Q: The target is a DUF3859 domain-containing protein from Betaproteobacteria, with this sequence: MTKFVFFCRSSFLLLCFFCSSGIAGQEAKITEYGIYNDARELIKQTKVVPADQIVRFGFCFEVFVNFFDDNKYMLTQTLVHPEILDDGGWPNKGYNVPRKFKVVNGTAFGCVGYNARAEKEAPAGEWVFSLSDGSDELVQFKFILK

The starting minibinder is: MEIELLDKDGNKVYFPADLDDDDLLKFLGFDDDDDDDFDPNKVYDLMKKVRKQSKDEVPDLKSAYLTAEVDGDRYEITLNFYDSDDDDN

Here is the predicted structure of the unmutated complex.
């Protein structure tokens, strides 16, 4: 007799999950990007980076968080880049790693980047960074190395 | 720590947890308060270690998935060596 009630629940669940978590607090804002010197000071604001050179590049961000339990916010940093061969000829194309970012007054902030220490460590192509909170991608930032 | 290896044909190999997993989070800078200590080149050193230890069992290693739990927190790391869809890159 009470078989039809289950179908209606899925629609209401979708509506509720947006209301409970997201109160517009998970937007990331890029605050700085480009090429940096060894002192980590921005020397050029650009998404186009010289390839096949010793170079440091990346971006900085801010994101509003909805908690004050500790002073750190953990995000997954993803980097996807063109093939790099190590000294043994083994390829790699990037990684996902957890990162902890400082939280002050409900705002997480930090920087994400890459430091090529040799010409072969910065191949030409697309270098795509992202930061995610679980399945929620907060920011994706692409550099073009050429 | 659990380590799952994926080869280019999609086969999964569960690697014994005999890597030095207690030092993994120190290696990546997760046990101090200063995020300025994160060094992406340490991730590449980890890639080299995983590749070297797995070469005989998984000669065509595509990806490695590492999972560690410290103080009730779960940490997941993915190392990507190449994608079978992008082999012609």
């Amino acid at each position: 007799m009470t078989k039809f009630v289950f179908f209606c629940r899925s629609s209401f669940l979708l509506l509720c999950f947006f209301c409970s978590s997201g109160i517009a607090g998970q937007e990331a804002k890029i605050t700085e990007y480009g090429i940096y010197n060894d002192a980590r000071e921005l020397i050029k604001q650009t998404k186009v980076v010289p390839a096949d050179q010793i170079v440091r590049f990346g971006f900085c961000f801010e994101v509003f968080v909805n908690f004050f339990d500790d002073n750190k916010y953990m995000l997954t940093q993803t980097l996807v880049h063109p093939e790099i061969l190590d000294d043994g000829g083994w390829p790699n194309k990037g990684y996902n790693v957890p990162r902890k970012f400082k939280v002050v007054n409900g705002t997480a902030f930090g920087c994400v980047g890459y430091n090529a220490r040799a010409e072969k460590e910065a191949p030409a192509g697309e270098w795509v960074f992202s930061l995610s909170d679980g399945s929620d991608e907060l920011v994706q930032f692409k550099f073009i190395l050429k | 720590m659990e380590i799952e290896l994926l080869d280019k044909d999609g086969n999964k190999v569960y690697f014994p947890a005999d890597l030095d997993d207690d030092d993994l989070l120190k290696f990546l800078g997760f046990d101090d308060d200063d995020d300025d200590d994160f060094d992406p080149n340490k991730v590449y050193d980890l890639m080299k270690k995983v590749r070297k230890q797995s070469k005989d069992e998984v000669p065509d290693l595509k990806s490695a998935y590492l999972t560690a739990e410290v103080d009730g927190d779960r940490y997941e790391i993915t190392l990507n060596f190449y994608d079978s869809d992008d082999d012609d890159n």

A: All structures and outcomes here are computed predictions about the interface, not measurements.

Q: The first mutant changes the binder's F to Y at position 38 and K to V at position 55. Loop residue F38 rests on target V97 and R99, while K55, in helix 2, has no steady partner. What happens?

A: Predicted affinity rises, and both substitutions carry forward. Y38 keeps target R99 and adds a backbone hydrogen bond to target R40. V55 meets target W90, and binder L28 and P40 also gain contacts. The added nonpolar contact may help, though neither substitution is tested alone.

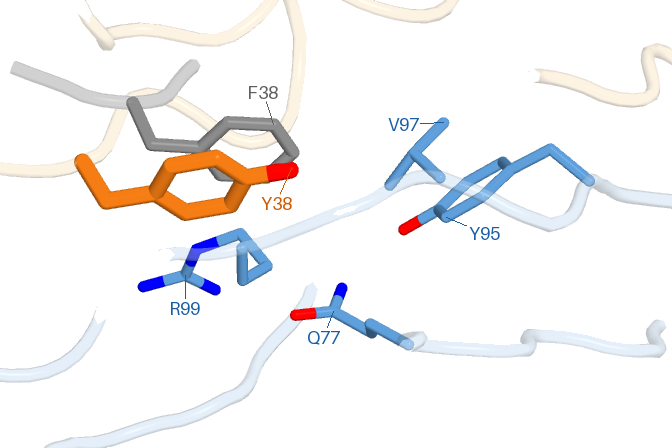
F to Y at position 38 near target Q77, Y95, V97 and R99, with the old side chain gray, the new one orange and target residues blue. Each close-up shows one of several predicted models, with close polar atoms joined by dashes; the text follows the consensus of the predictions, so the two can differ.

Q: What about F to L at position 30 and M to F at position 47? Loop residue F30 covers target P98, R99 and K100; M47, in helix 2, meets target N92, G94 and Y95.

A: The calculation strongly disfavors the pair, so it is dropped. L30 keeps only target P98, F47 loses target G94, and binder L28, Y38 and P40 each lose a contact. The combination may loosen the fit, without either substitution necessarily being harmful alone.

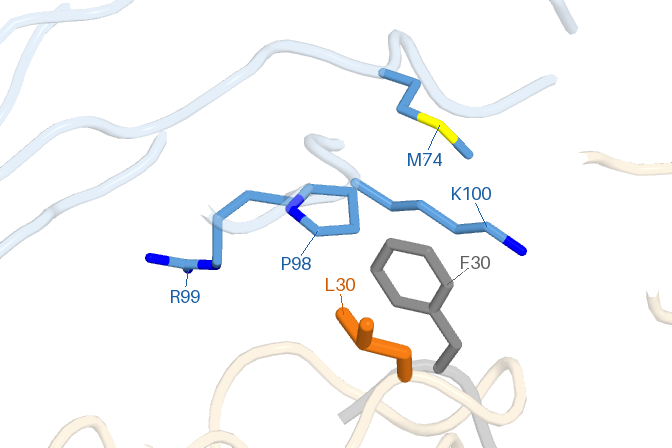
F to L at position 30 near target P98, R99 and K100.

Q: Next come D to K at position 32, D to E at position 37 and R to M at position 51. In the loop, D32 has no steady partner and D37 grazes target R40; R51, in helix 2, lies against target W90.

A: This is predicted to bind far worse and is discarded. The binder cannot be placed reliably, so there are no new contacts to explain why.

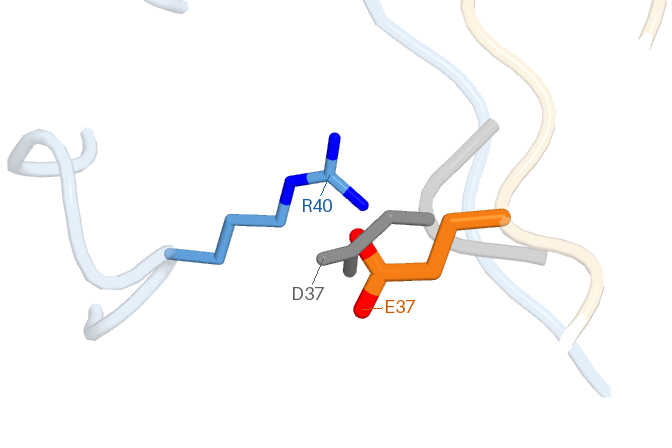
D to E at position 37 near target R40.

Q: How about F to L at position 30, I to V at position 77 and D to S at position 83? F30 covers target P98, R99 and K100, I77 in strand 4 meets target V97 and P98, and loop residue D83 touches target K93.

A: The calculation favors this, making it the best design so far. L30 holds target P98 and K100, V77 keeps target V97, and S83 stays on target K93. These similar contacts do not explain the gain, but L30 is evidently acceptable in this company.

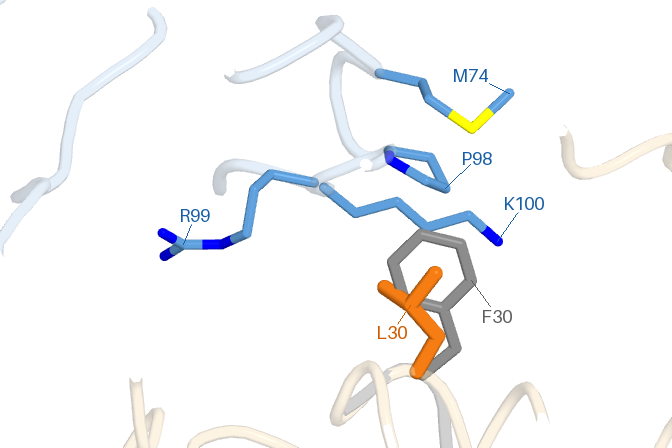
F to L at position 30 near target M74, P98, R99 and K100.

Q: And K to H at position 48 with F to E at position 81? K48, in helix 2, brushes target D86, and loop residue F81 shares a backbone hydrogen bond with target N92.

A: Predicted affinity falls sharply, and neither is kept. H48 still only brushes target D86. E81 touches target P91 but loses the backbone bond, and binder S83 leaves target K93, suggesting that this end of the interface frays.

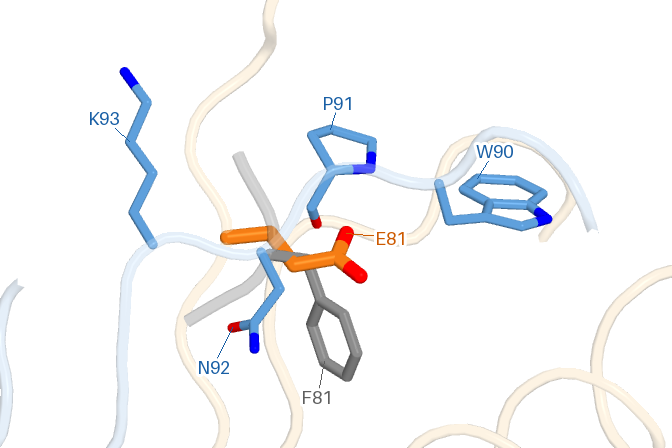
F to E at position 81 near target W90, P91, N92 and K93.

Q: What of V to L at position 43 and Y to S at position 75? V43, in helix 2, touches target Y95. Y75, in strand 4, lies against target M74, P98 and K100, hydrogen bonding to that lysine.

A: The pair is predicted to be very harmful and is set aside. L43 adds target V97, but S75 has no lasting contact, and binder L28 and L30 each lose one. Serine is probably too short to replace the ring and its far-reaching hydroxyl.

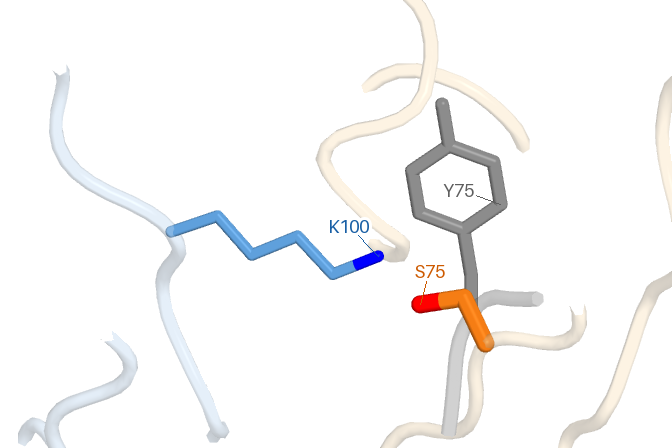
Y to S at position 75 near target K100, with the old binder overlaid on the new pose.

Q: Take Y to F at position 38, M to Q at position 47 and E to Y at position 76. Y38 contacts target R40 and R99, M47 meets target N92, G94 and Y95, and strand residue E76 skims target N96, V97 and P98.

A: This is predicted to bind worse and is not kept. F38 lies on target Y95, V97 and R99 without the bond to R40, and Y76 makes little contact. Q47 keeps target N92 and bonds to the G94 backbone but leaves Y95, whose ring may prefer a nonpolar neighbor.

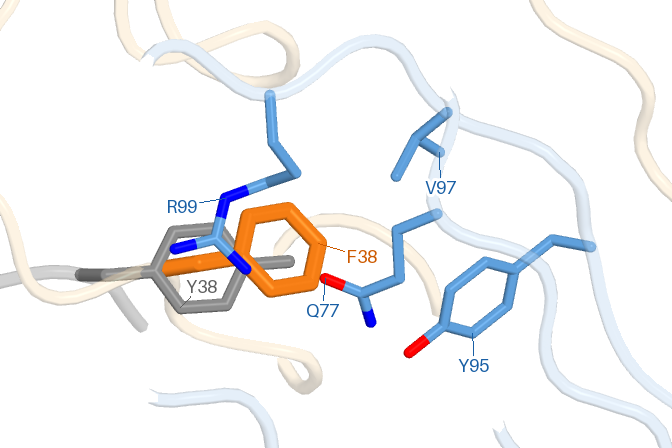
Y to F at position 38 near target Q77, Y95, V97 and R99.

Q: Suppose Y to F at position 38 comes instead with L to Y at position 25 and K to F at position 26, two helix 1 sites without steady target contacts?

A: That is predicted to be harmless but no gain, so the best design so far stands. Y25 hydrogen bonds to target K100, F26 stays unengaged, and F38 touches target V97 and R99. Contacts lost by binder L30 and P40 may offset the new bond.

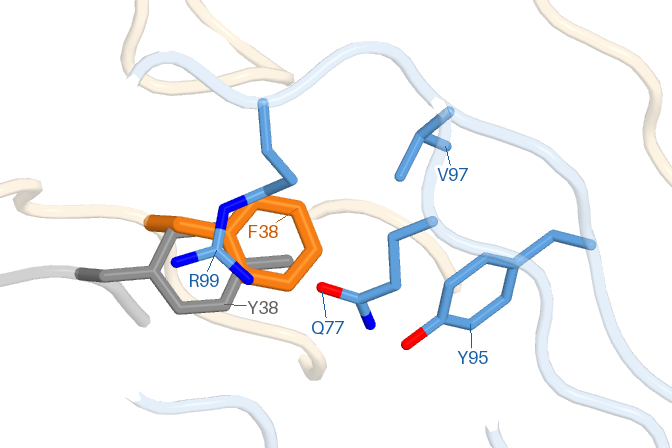
Y to F at position 38 beside target Q77, Y95, V97 and R99.

Q: What about D to Q at position 35, Y to F at position 44 and F to V at position 81? Loop residue D35 has no steady partner. Y44, in helix 2, sits among target H81, N92, Y95 and Y114, hydrogen bonding to the histidine. Binder F81 pairs with the target's N92 backbone.

A: Predicted affinity falls steeply, and all are dropped. Q35 reaches target R99 and K100, but F44 touches only target I84 and N92, and V81 trades its backbone bond for contact with target P91. Removing the hydroxyl that bonds to target H81 plausibly contributes.

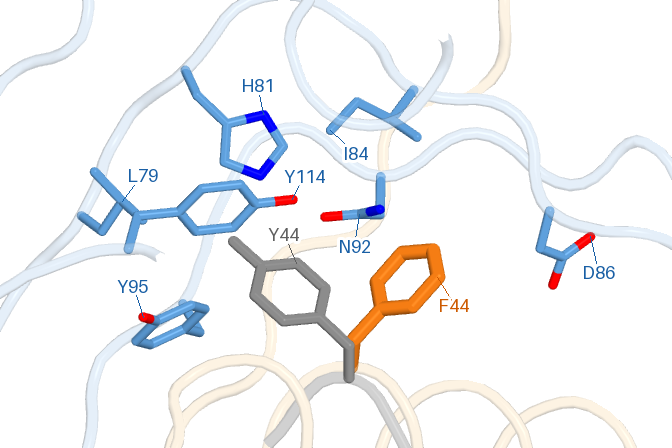
Y to F at position 44 near target H81, I84, N92, Y95 and Y114.

Q: Consider L to N at position 28, D to N at position 73 and E to G at position 76. L28, in helix 1, rests on target V97 and P98. In strand 4, D73 is unengaged and E76 skims target N96 through P98.

A: The calculation strongly disfavors them, so none stays. N28 swaps nonpolar contact for a hydrogen bond to the target's P98 backbone, N73 and G76 make little or no contact, and binder Y75 loses its bond to target K100. Asparagine may suit this greasy patch poorly, and glycine may loosen the strand.

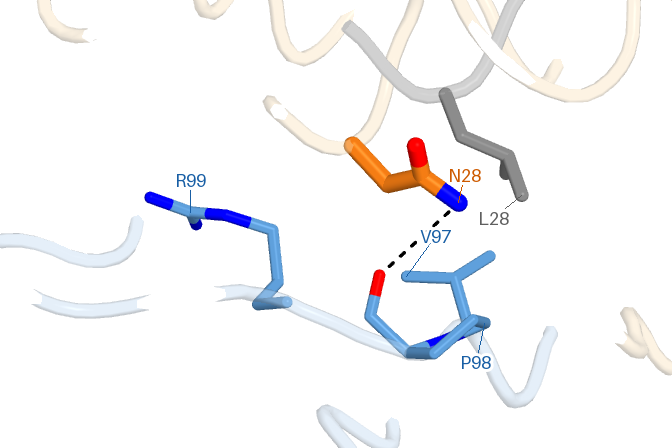
L to N at position 28 near target V97, P98 and R99.

Q: And P to I at position 40 with Y to L at position 75? P40, in helix 2, touches target G113 and Y114; Y75 holds target M74, P98 and K100.

A: Predicted affinity falls, and the pair is dropped. I40 moves to target Y95, which binder M47 leaves, while L75 only grazes target M74 and P98. Leucine cannot make tyrosine's hydrogen bond, which probably accounts for part of the cost.

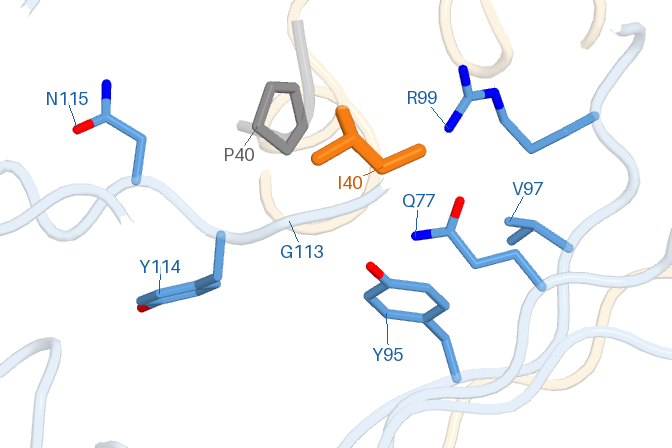
P to I at position 40 near target Y95, G113, Y114 and N115.

Q: How do Y to H at position 38 and L to N at position 79 fare? Y38 contacts target R40 and R99, and strand residue L79 lightly touches target G94 and Y95.

A: They are predicted to be very harmful and are discarded. N79 hydrogen bonds to target N92, but H38 scarcely reaches target R99, and binder M47 loses target N92, G94 and Y95. The more polar side chains may unsettle the surrounding packing.

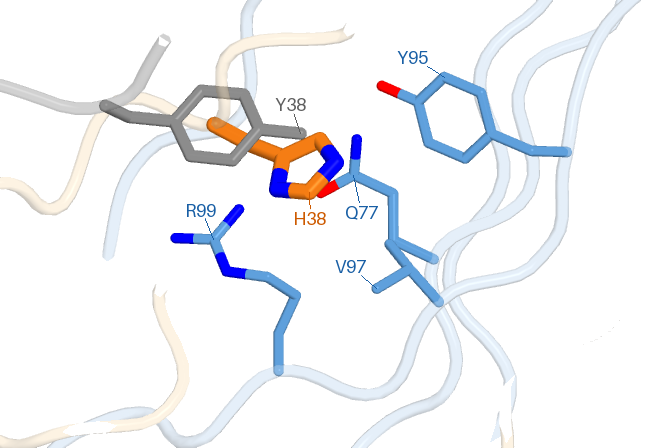
Y to H at position 38 near target Y95, V97 and R99, with the old binder overlaid on the new pose.

Q: Next are T to Y at position 78 and F to I at position 81. Strand residue T78 pairs backbones with target N96, as F81 does with target N92.

A: The mutant is predicted to bind much worse and is set aside. Both backbone bonds survive, though binder M47 loses target G94 and binder S83 loses target K93. Such small changes leave the size of the drop unexplained.

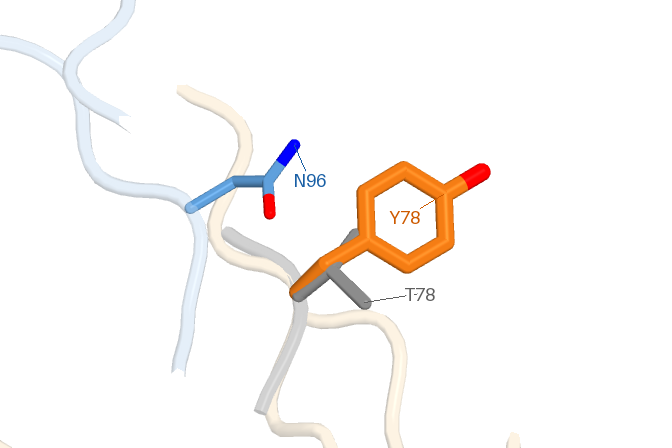
T to Y at position 78 near target N96.

Q: What about L to Y at position 28, Y to K at position 38 and F to Y at position 81? L28 rests on target V97 and P98, Y38 contacts target R40 and R99, and F81 bonds to target N92.

A: Predicted affinity falls a long way, so none carries forward. Y28 disengages, K38 moves to target C111, and Y81 loses the backbone bond. Tyrosine may be too bulky at position 28, and target R99 may repel the lysine.

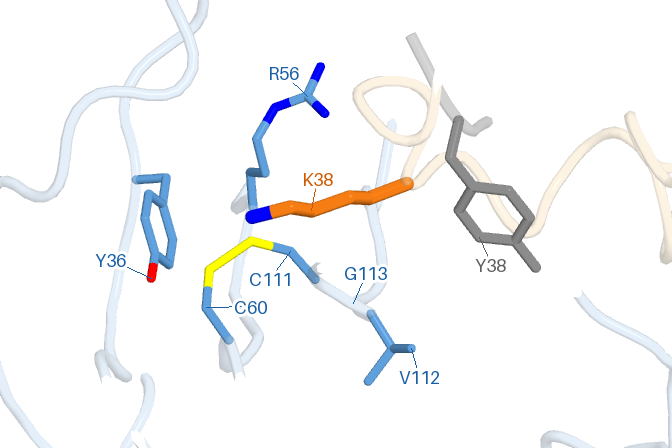
Y to K at position 38 near target C111, V112 and G113, with the old binder overlaid on the new pose.

Q: And R to F at position 51 with E to Y at position 76? R51 lies against target W90, and E76 skims target N96 through P98.

A: The calculation heavily disfavors this, and it is dropped. No dependable binding arrangement emerges, so contacts cannot identify the cause.

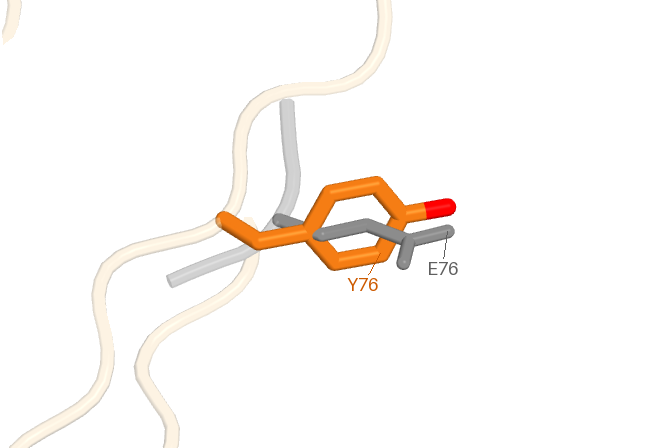
E to Y at position 76, with no target residue close enough to draw.

Q: What happens with D to S at position 34 and R to I at position 51? Loop residue D34 brushes target K72, and R51 rests on target W90.

A: Predicted binding is far worse, and the best design so far stands. S34 has no steady partner, while I51 still touches target W90. Every mutant replacing R51 fares badly, hinting that arginine's flat, charged tip suits the tryptophan ring, although other substitutions always accompany the change.

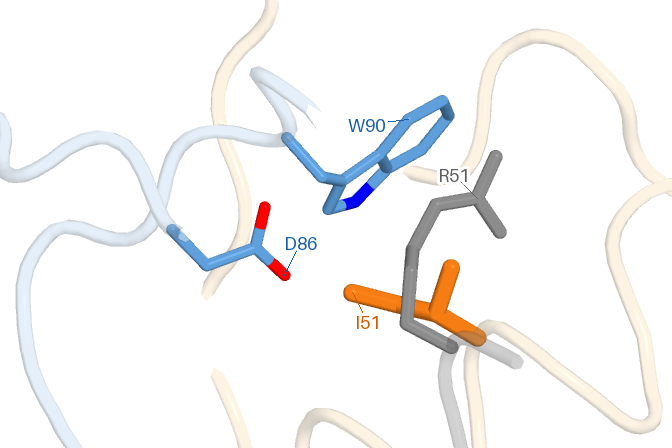
R to I at position 51 near target D86 and W90.

Q: How about P to N at position 40 and M to F at position 47? P40 touches target G113 and Y114; M47 meets target N92, G94 and Y95.

A: The pair is predicted to be helpful and carries forward. N40 lies against target Y114 and N115, hydrogen bonding to the latter's backbone, and F47 covers target N92 and Y95. Binder D34 gains a backbone bond to target K72 and binder D36 a salt bridge with target R99, while Y38 loses target R40. Asparagine can donate hydrogen bonds, unlike proline, which may help. F47 also appears in an earlier disfavored mutant, so its own effect is unclear.

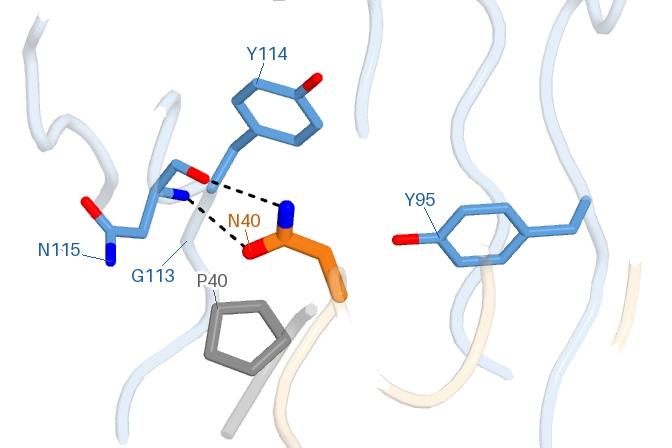
P to N at position 40 near target Y95, G113, Y114 and N115.

Q: Consider Y to L at position 38, N to Y at position 40 and F to V at position 81. Y38 now contacts target Q77, Y95, V97 and R99, N40 holds target Y114 and N115, and F81 grazes target P91 through K93.

A: Predicted affinity falls sharply, and none is kept. The binder shifts: L38 settles around target C111 and V112 and pairs backbones with target Y114, Y40 bonds to target Q77, and V81 meets target W90. These contacts apparently cannot replace those lost, including binder D36 with target R99.

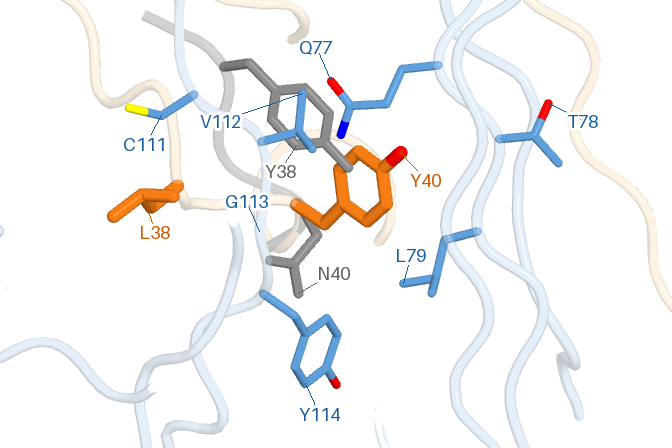
Y to L at position 38 and N to Y at position 40 near target Q77, C111, V112 and Y114, with the old binder overlaid on the new pose.

Q: Which design is best overall?

A: The one carrying L30, Y38, N40, F47, V55, V77 and S83, which is predicted to bind far better than the start, with a confidently modelled interface: MEIELLDKDGNKVYFPADLDDDDLLKFLGLDDDDDDDYDNNKVYDLFKKVRKQSVDEVPDLKSAYLTAEVDGDRYEVTLNFYSSDDDDN

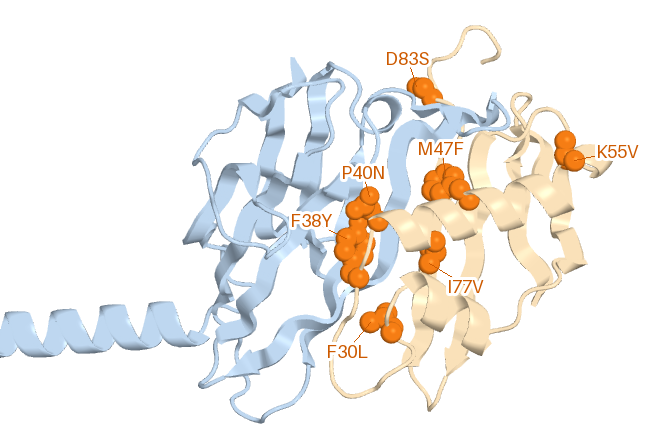
The final complex, with the target pale blue, the binder pale orange and side chains that differ from the start as orange spheres.

Q: What does this target want from a binder?

A: The predictions favor covering the target strand from W90 to K100. Binder T78 and N80 pair with its backbone, nonpolar L28, L30, V43 and F47 cover target Y95, V97 and P98, and binder R51 and V55 meet target W90.

They also favor tyrosines that both pack and hydrogen bond: Y38 with target Q77 and Y95, Y44 with target H81 and Y114, and Y75 with target K100. Around these, binder N40 offers an amide to the target's N115 backbone, and binder D36 a negative charge to target R99.

Because substitutions come in groups, individual lessons remain inferences. Still, the predictions argue against shrinking binder Y75, removing the Y44 hydroxyl, replacing R51 or F81, making L28 polar or bulky, or putting histidine, lysine or leucine at position 38. A new hydrogen bond seldom appears to compensate for lost packing.